Designing a minibinder against GDP-mannose pyrophosphatase

The binder covered a patch of GDP-mannose pyrophosphatase, from a Bdellovibrionales bacterium, where helical segments meet a short loop and strand. Hydrophobic side chains lay there among several acidic ones. Every structure and outcome described here was computed, and none was measured in an experiment.

Target sequence: MEARKNEVMNKYSNPWKTVSSKNIYTNPWLSLREDQVIRPDGQPGIYSVVETRIATGVIALTPEMDVYLVGQYRYPTECYSWEIVEGGTDDEETALAAIKRELQEEAGLLAAKWHNLGGKIHISNCISAEVARLFVATDLSQTQSAPDGTEVLEVRVEPFEHCLQMVERGEITDAMSIIALLRLEQEVRRGGWEQFF

Starting binder, 84 residues: MVTFEYRGREYPVTDEEIDALIAHASKQGSVSSIVLVRLLRRARAGDASSATKDAIRRRLKRLSRQGELDGYPPNSEAFRALRR

Backbone model:
């Protein structure tokens, strides 16, 4: 740990000073705050921060190494998107509880086995404090789906290696889906994926 | 011995034939071949469910169309048929 009392900055010490913070906008999905700051160069400035609920995603994986994908039209990006099952946490909900709920609601699935798939992800850390968490779920069984009224969903089951080709060809563009599929690829190549079953 | 059903016909595949395909696929190093090896090992170990066999057949067909089974010598009519 480098010295803190000198004006020499440590690369691990926060070089920003927050002078004040103001909430600009809030809705059920996000909030925007605007901070008055002192920049690392010592000048006054503004930093806007988007805050969201924790994002969650899961690869629902069959013993045959097939993956459940969910397709829907995404309003912000104006495209149809094939993704892993995803959703945000509700108030006081853990990431694991949220993604279990989302798996049932979107894909009509229950899973008896759940594993973390790597560590936390910062989605866009120059503008957002959003954190994402990813999982693998196995020992799947069918149940009744319950998509919410904003979701018009299609469910596909695809071989895992085809999903990797979709990533390579740019047919999957969702960052959480790409990261999850590539993290699972690492586990498959290491021989560590048997632990998920 | 694993018996595959394809287009109304049965194709018995010996343990030796499964082991030979495992050995060939294990040399390839692609994710597709790693997954195929897993499925072949499950069938070899007695998980001969129709889901497992169908998954093997689908991957053999895909890999053959992609040229990833080039150099694998055909050692049974079953594997030649299942690749088409």
């Amino acid at each position: 740990m480098e010295a803190r009392k000198n004006e020499v900055m440590n690369k691990y010490s926060n070089p920003w000073k927050t002078v004040s913070s103001k909430n600009i906008y809030t809705n059920p999905w996000l909030s925007l705050r605007e901070d008055q700051v002192i920049r690392p160069d010592g000048q006054p400035g503004i930093y806007s921060v988007v805050e969201t609920r924790i994002a969650t995603g899961v690869i629902a994986l069959t013993p045959e190494m097939d993956v459940y994908l969910v397709g829907q039209y995404r309003y912000p990006t104006e495209c149809y998107s094939w993704e892993i099952v995803e959703g945000g946490t509700d108030d006081e909900e853990t990431a694991l509880a949220a993604i279990k709920r989302e798996l049932q609601e979107e894909a009509g699935l229950l899973a008896a086995k759940w594993h973390n798939l790597g560590g936390k992800i910062h989605i866009s850390n120059c503008i957002s404090a959003e954190v994402a968490r990813l999982f693998v779920a196995t020992d799947l069984s069918q149940t009744q789906s319950a998509p919410d009224g904003t979701e018009v969903l299609e469910v596909r089951v695809e071989p895992f290696e085809h999903c990797l080709q979709m990533v390579e060809r740019g047919e999957i563009t969702d960052a959480m889906s790409i990261i999850a599929l590539l993290r699972l690829e690492q586990e498959v190549r290491r021989g560590g994926w048997e632990q998920f079953f | 011995m694993v018996t595959f059903e394809y287009r109304g016909r049965e194709y018995p595949v010996t343990d030796e034939e499964i082991d030979a395909l495992i050995a060939h696929a294990s040399k390839q190093g692609s994710v597709s071949s790693i997954v195929l090896v897993r499925l072949l090992r499950r069938a070899r170990a007695g998980d001969a469910s129709s889901a497992t066999k169908d998954a093997i057949r689908r991957r053999l067909k895909r890999l053959s169309r992609q040229g990833e089974l080039d150099g694998y010598p055909p050692n049974s009519e079953a594997f030649r048929a299942l690749r088409r």

Helix 2 of the binder lay across the target's M65, F160, V188, W193 and F197, while helix 3 faced its acidic E64, D66 and E161. Each variant made three mutations in the binder and was compared with the baseline, the best design up to that point.

Variant 1. I34A/R38A/T52Q underperformed the starting design in silico by a wide margin. In helix 2, I34 had rested against the target's V188 and R189, which alanine scarcely reached. R38 had lain along the target's W193 and F197 and formed a salt bridge with E194, whereas A38 kept only W193. A new hydrogen bond from Q52 to the backbone of the target's P63 apparently could not offset shortening two interface side chains.

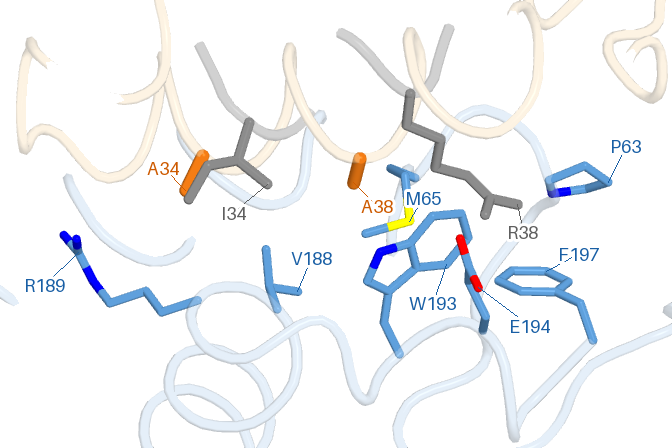
R38A and I34A near the target's V188, R189, W193 and E194, with old side chains in gray, new ones in orange and target residues in blue. The close-ups each come from a single predicted structure, whose polar contacts are dashed; the text goes by what most predictions agree on, which may be fewer bonds.

Variant 2. Q28F/V35F/Q66L outperformed the baseline in silico and replaced it. In helix 2, V35 had reached only the target's M65, but the phenylalanine also met F160, E161, V188 and W193. The binder's S32 gained a hydrogen bond to the target's E161. Neither F28 nor L66 held a steady contact, so an aromatic ring filling a largely hydrophobic site was the likeliest explanation, although V35F was not tested alone.

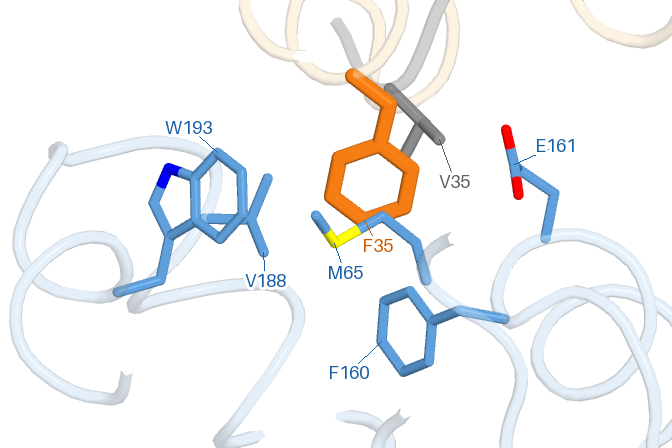
V35F among the target's M65, F160, E161, V188 and W193.

Variant 3. I34M/R38S/R58W underperformed heavily in silico, and the binder could not be placed reliably on the target. In the baseline, I34 touched the target's V188 and W193, while R38 and R58 formed salt bridges with its E194 and D66, respectively. Neither serine nor tryptophan carries a positive charge, so the loss of both pairings may have contributed.

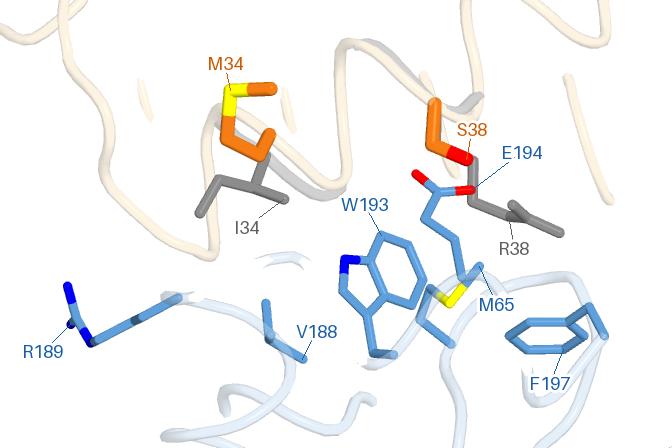
R38S and I34M overlaid on the baseline pose, near the target's V188, W193 and E194.

Variant 4. With F35Y/R38W/R42H, the design underperformed badly in silico and had no dependable binding geometry. Tyrosine added a hydroxyl to the ring in the hydrophobic site, and tryptophan removed the charge that had paired with the target's E194. Histidine was perhaps too short to keep the hydrogen bond from R42, in helix 2, to the backbone of the target's P63.

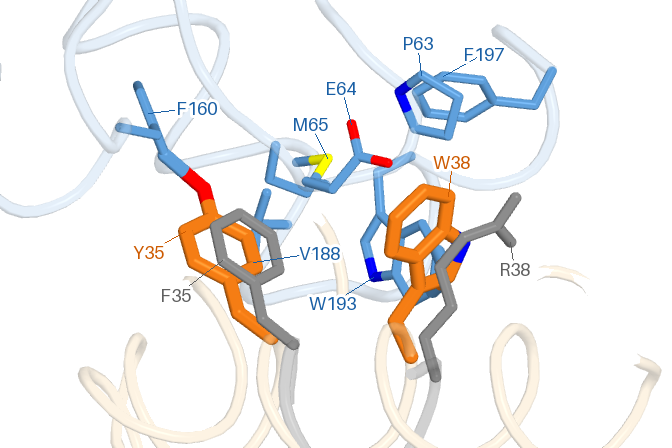
F35Y and R38W beside the target's M65, F160, W193 and F197.

Variant 5. F35E/R42S/R58Q fell far below the baseline in silico, leaving the binder's placement uncertain. Glutamate put a negative charge where F35 had sat among nonpolar groups and beside the target's acidic E161, probably a costly setting for it. The other mutations removed the arginines that had engaged the target's P63 and D66.

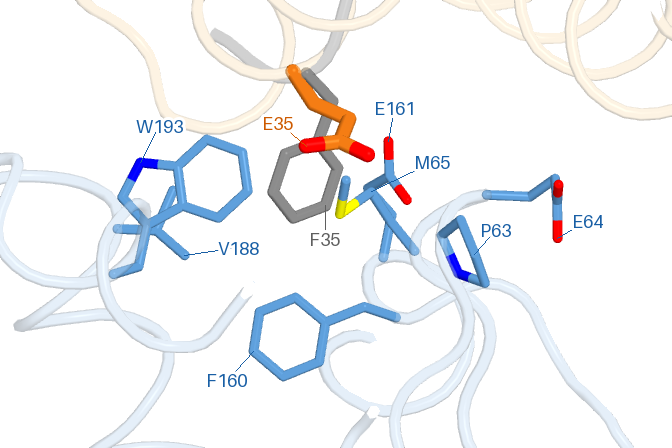
F35E superimposed on the baseline pose, with the target's M65, F160, E161 and W193.

Variant 6. R38A/L39I/A55G also underperformed by a large margin in silico. Of the four target residues that R38 had contacted, M65, W193, E194 and F197, alanine retained only W193. Position 39 was peripheral before and after, and G55 only grazed the target's E64, against which A55 had rested. The arginine looked like the main loss, though glycine may also have destabilized helix 3.

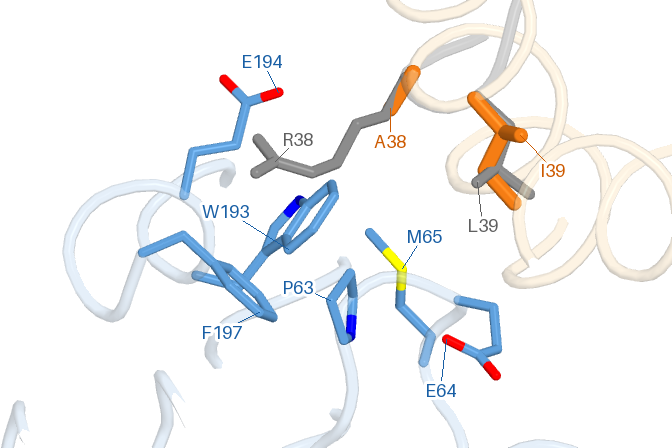
R38A and L39I with the target's P63, E64, W193 and E194.

Variant 7. T3I/S33A/P74S outperformed the baseline in silico and was carried forward. These positions lay in strand 1, helix 2 and a loop, and none made steady contact with the target before or after. R38 lost some packing against the target's E194 but kept the salt bridge. The contacts did not explain the gain. An effect on the binder's own fold was possible, since isoleucine suits strands and alanine suits helices.

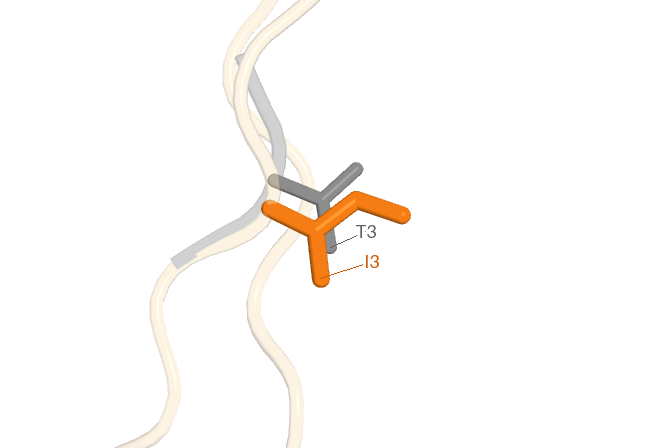
T3I, with no target residue near enough to be drawn.

Variant 8. F35L/R42W/R58G plainly underperformed the new baseline in silico. Leucine kept the target's M65, V188 and W193 but lost F160 and E161, suggesting that it filled the site less completely than phenylalanine. W42 leaned on the target's P63 without the arginine's hydrogen bond, and G58 gave up the salt bridge to its D66. The binder's R59 also lost a hydrogen bond to the backbone of the target's M65.

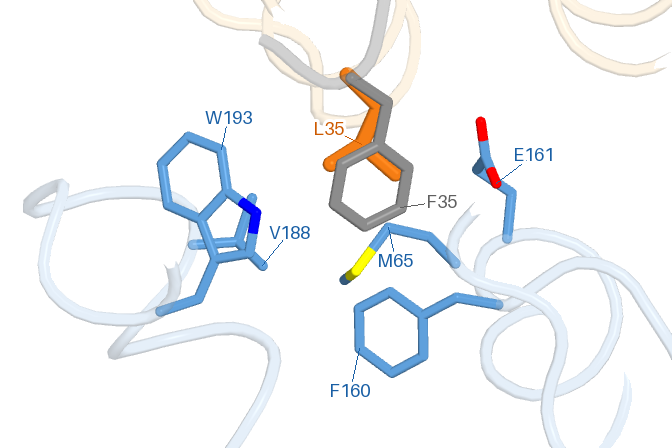
F35L among the target's M65, F160, E161, V188 and W193.

Variant 9. For V31R/F35V/A51E, the in silico result was far worse, with no trustworthy model of the complex. V31, early in helix 2, had nestled against the target's F160, E161 and V188, probably a tight space for arginine. E51 brought a negative charge to where alanine had touched the target's E64. Valine at 35 had been compatible with a defined interface in the starting design, so that reversion alone seemed an insufficient explanation.

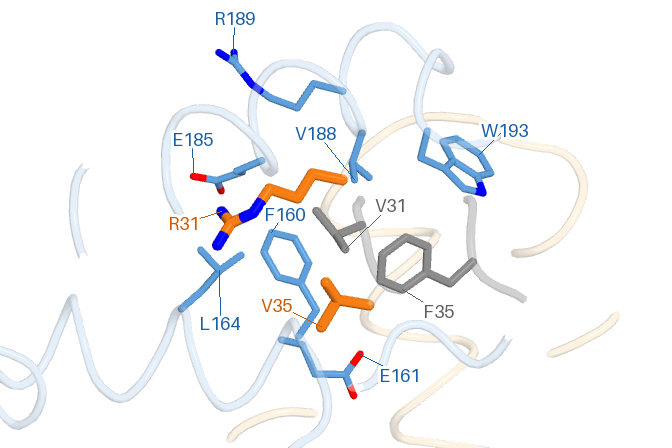
V31R and F35V near the target's F160, E161, V188 and W193.

Variant 10. G29Q/V31D/R58K underperformed severely in silico, and no clear pose emerged. The backbone of G29, in a loop, had hydrogen bonded to the target's R189, possibly in a conformation easier for glycine. Aspartate replaced the nonpolar V31 with a charge near the target's F160 and acidic E161. Lysine preserved the positive charge facing the target's D66, making it the mildest change chemically.

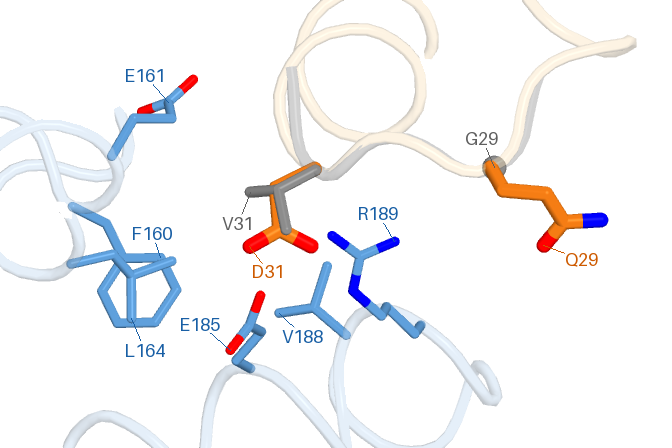
V31D and G29Q laid onto the baseline pose, near the target's F160, E161 and R189.

Variant 11. A large in silico drop followed S30D/R38F/A55L, and the binder's position was unresolved. The loop residue S30 had only brushed the target's R189. Phenylalanine at 38 offered a nonpolar surface for the target's W193 and F197 but no charge for E194. Leucine may have crowded the spot where the small A55 met the target's E64.

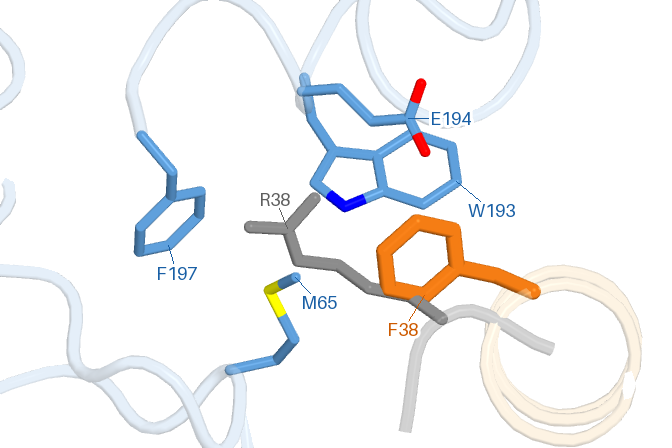
R38F beside the target's M65, W193, E194 and F197.

Variant 12. F35Q/R38V/L39Y underperformed greatly in silico and gave no credible docked arrangement. A polar amide replaced the central ring, and a short, uncharged valine replaced the arginine, so both binder residues flanking the target's M65 and W193 changed character. L39 had made only glancing contact with the target's P63 and E64, and the effect of tyrosine there was unclear.

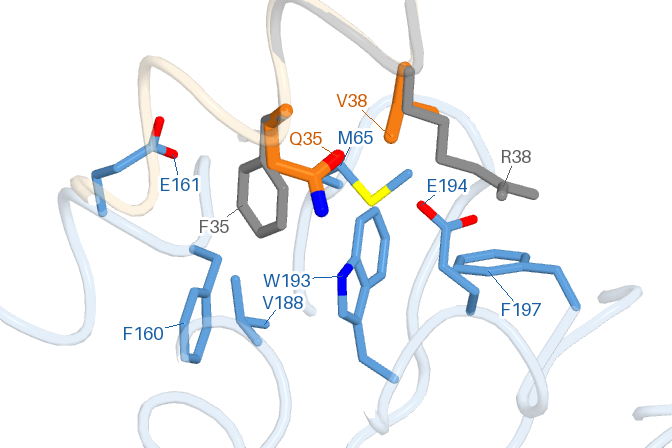
F35Q and R38V placed on the baseline pose, with the target's M65, F160, W193 and E194.

Variant 13. L39Y/R42H/A51E trailed the baseline by a wide margin in silico, without a settled pose. F35 and R38 were intact, which suggested that the edge of the interface mattered too. All three positions had faced the target's P63 and E64. Tyrosine added bulk, histidine probably could not reach the P63 backbone, and glutamate may have been repelled by E64.

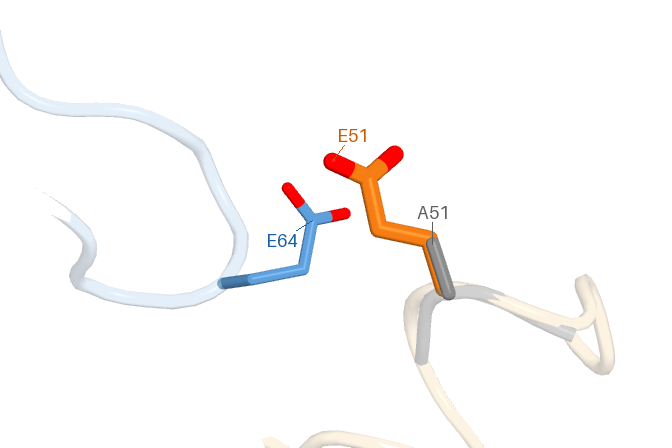
A51E overlaid on the baseline pose, beside the target's E64.

Variant 14. V31S/R38K/R59E underperformed sharply in silico, and the predicted complex was unreliable. In helix 3, R59 had hydrogen bonded to the backbone of the target's E64 and M65 and formed a salt bridge with E161. Glutamate's side chain cannot donate those bonds and would be expected to repel E161. Serine also offered less nonpolar surface than V31, while K38 kept the charge but lacked arginine's flat guanidinium group.

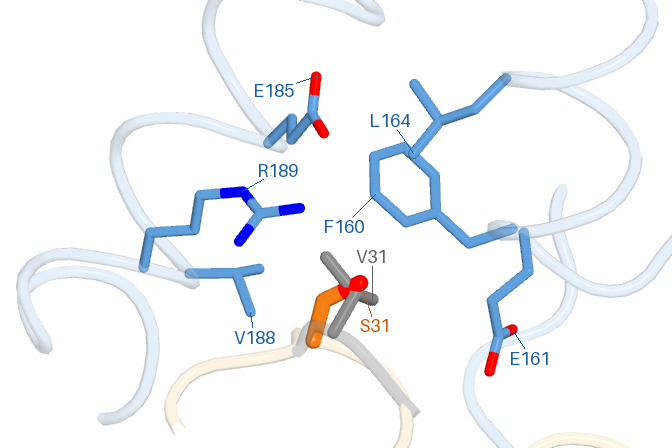
V31S superimposed on the baseline pose, near the target's F160, E161 and V188.

Variant 15. In silico, I34F/R38I/R58D underperformed by a large amount and yielded no convincing placement. Isoleucine at 38 could not pair with the target's E194, and aspartate at 58 set a like charge opposite its D66. Phenylalanine may also have been too bulky where I34 had fitted against the target's V188 and W193.

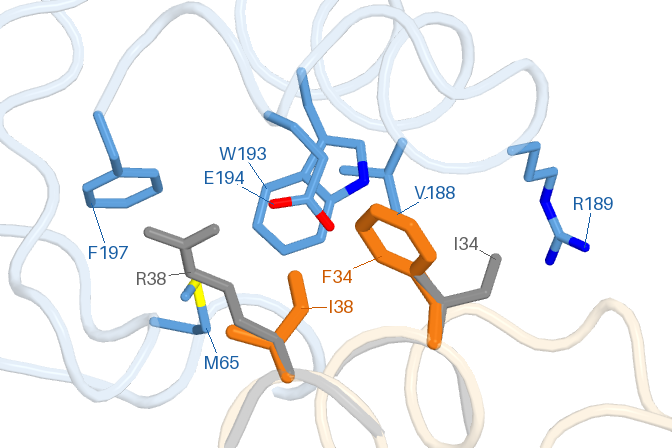
R38I and I34F laid onto the baseline pose, near the target's V188, W193 and E194.

Variant 16. F35Y/R38K/R62M came out far behind in silico, with the binding mode undetermined. The first two mutations were conservative, yet a hydroxyl may have been hard to bury at 35, and lysine may have covered the target's W193 and F197 less well. Methionine removed a positive charge from helix 3, where R62 had lain against the target's E161.

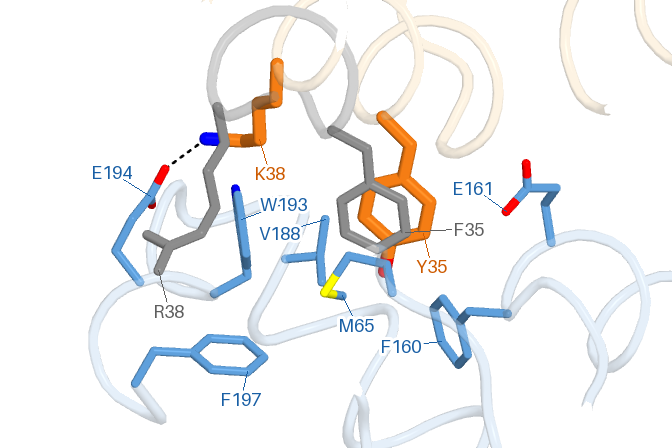
F35Y and R38K with the target's M65, F160, W193 and E194.

Variant 17. I34F/T52V/R62K underperformed markedly in silico, far below the baseline, and could not be positioned with confidence. T52 had hardly touched the target's E64, and K62 kept a positive charge for its E161. Crowding by F34 near the target's V188 and W193 was therefore a plausible cause, though not an isolated one.

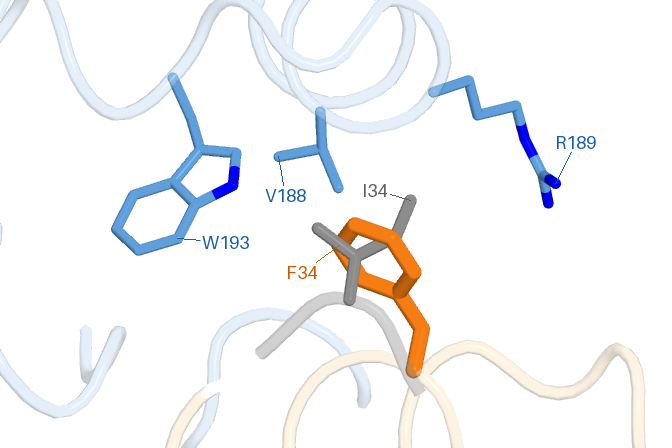
I34F beside the target's V188, R189 and W193.

The best design overall was variant 7, which carried T3I/Q28F/S33A/V35F/Q66L/P74S relative to the start. It far outperformed the starting design in silico, and its interface was predicted with confidence.

Final binder: MVIFEYRGREYPVTDEEIDALIAHASKFGSVSAIFLVRLLRRARAGDASSATKDAIRRRLKRLSRLGELDGYPSNSEAFRALRR

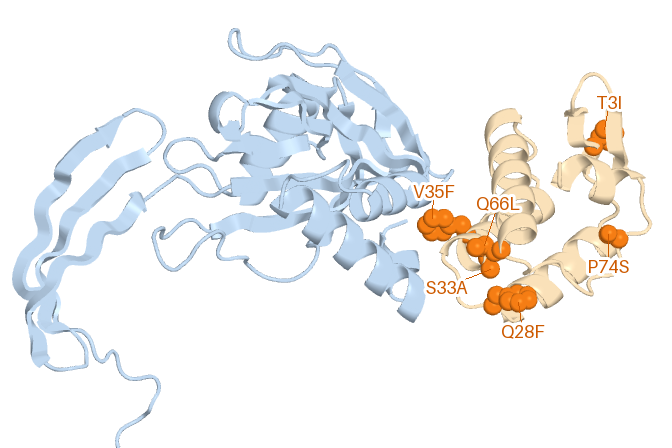
The final complex, with the target in pale blue, the binder in pale orange and side chains that differ from the start as orange spheres.

Because mutations always came in threes, preferences at single positions remained inferences. At the center, the predictions favored phenylalanine at binder position 35, among the target's M65, F160, V188 and W193, flanked by the compact hydrophobic V31 and I34. They also favored arginine at 38, which combined nonpolar contact with a salt bridge to the target's E194. Every variant that replaced it, even with lysine, fared much worse.

Around that core, the favored design used R42 and R59 to hydrogen bond to the target's backbone from P63 to M65, R58 to pair with its D66, and S32, R59 and R62 to engage its E161. Alanines at 51 and 55 sat close to the target's E64, and the G29 backbone met its R189. The predictions argued against polar or charged side chains at binder positions 31 and 35, extra bulk at 34, loss of the interface arginines, and acidic residues at 51, 58 or 59, opposite the target's own negative charges.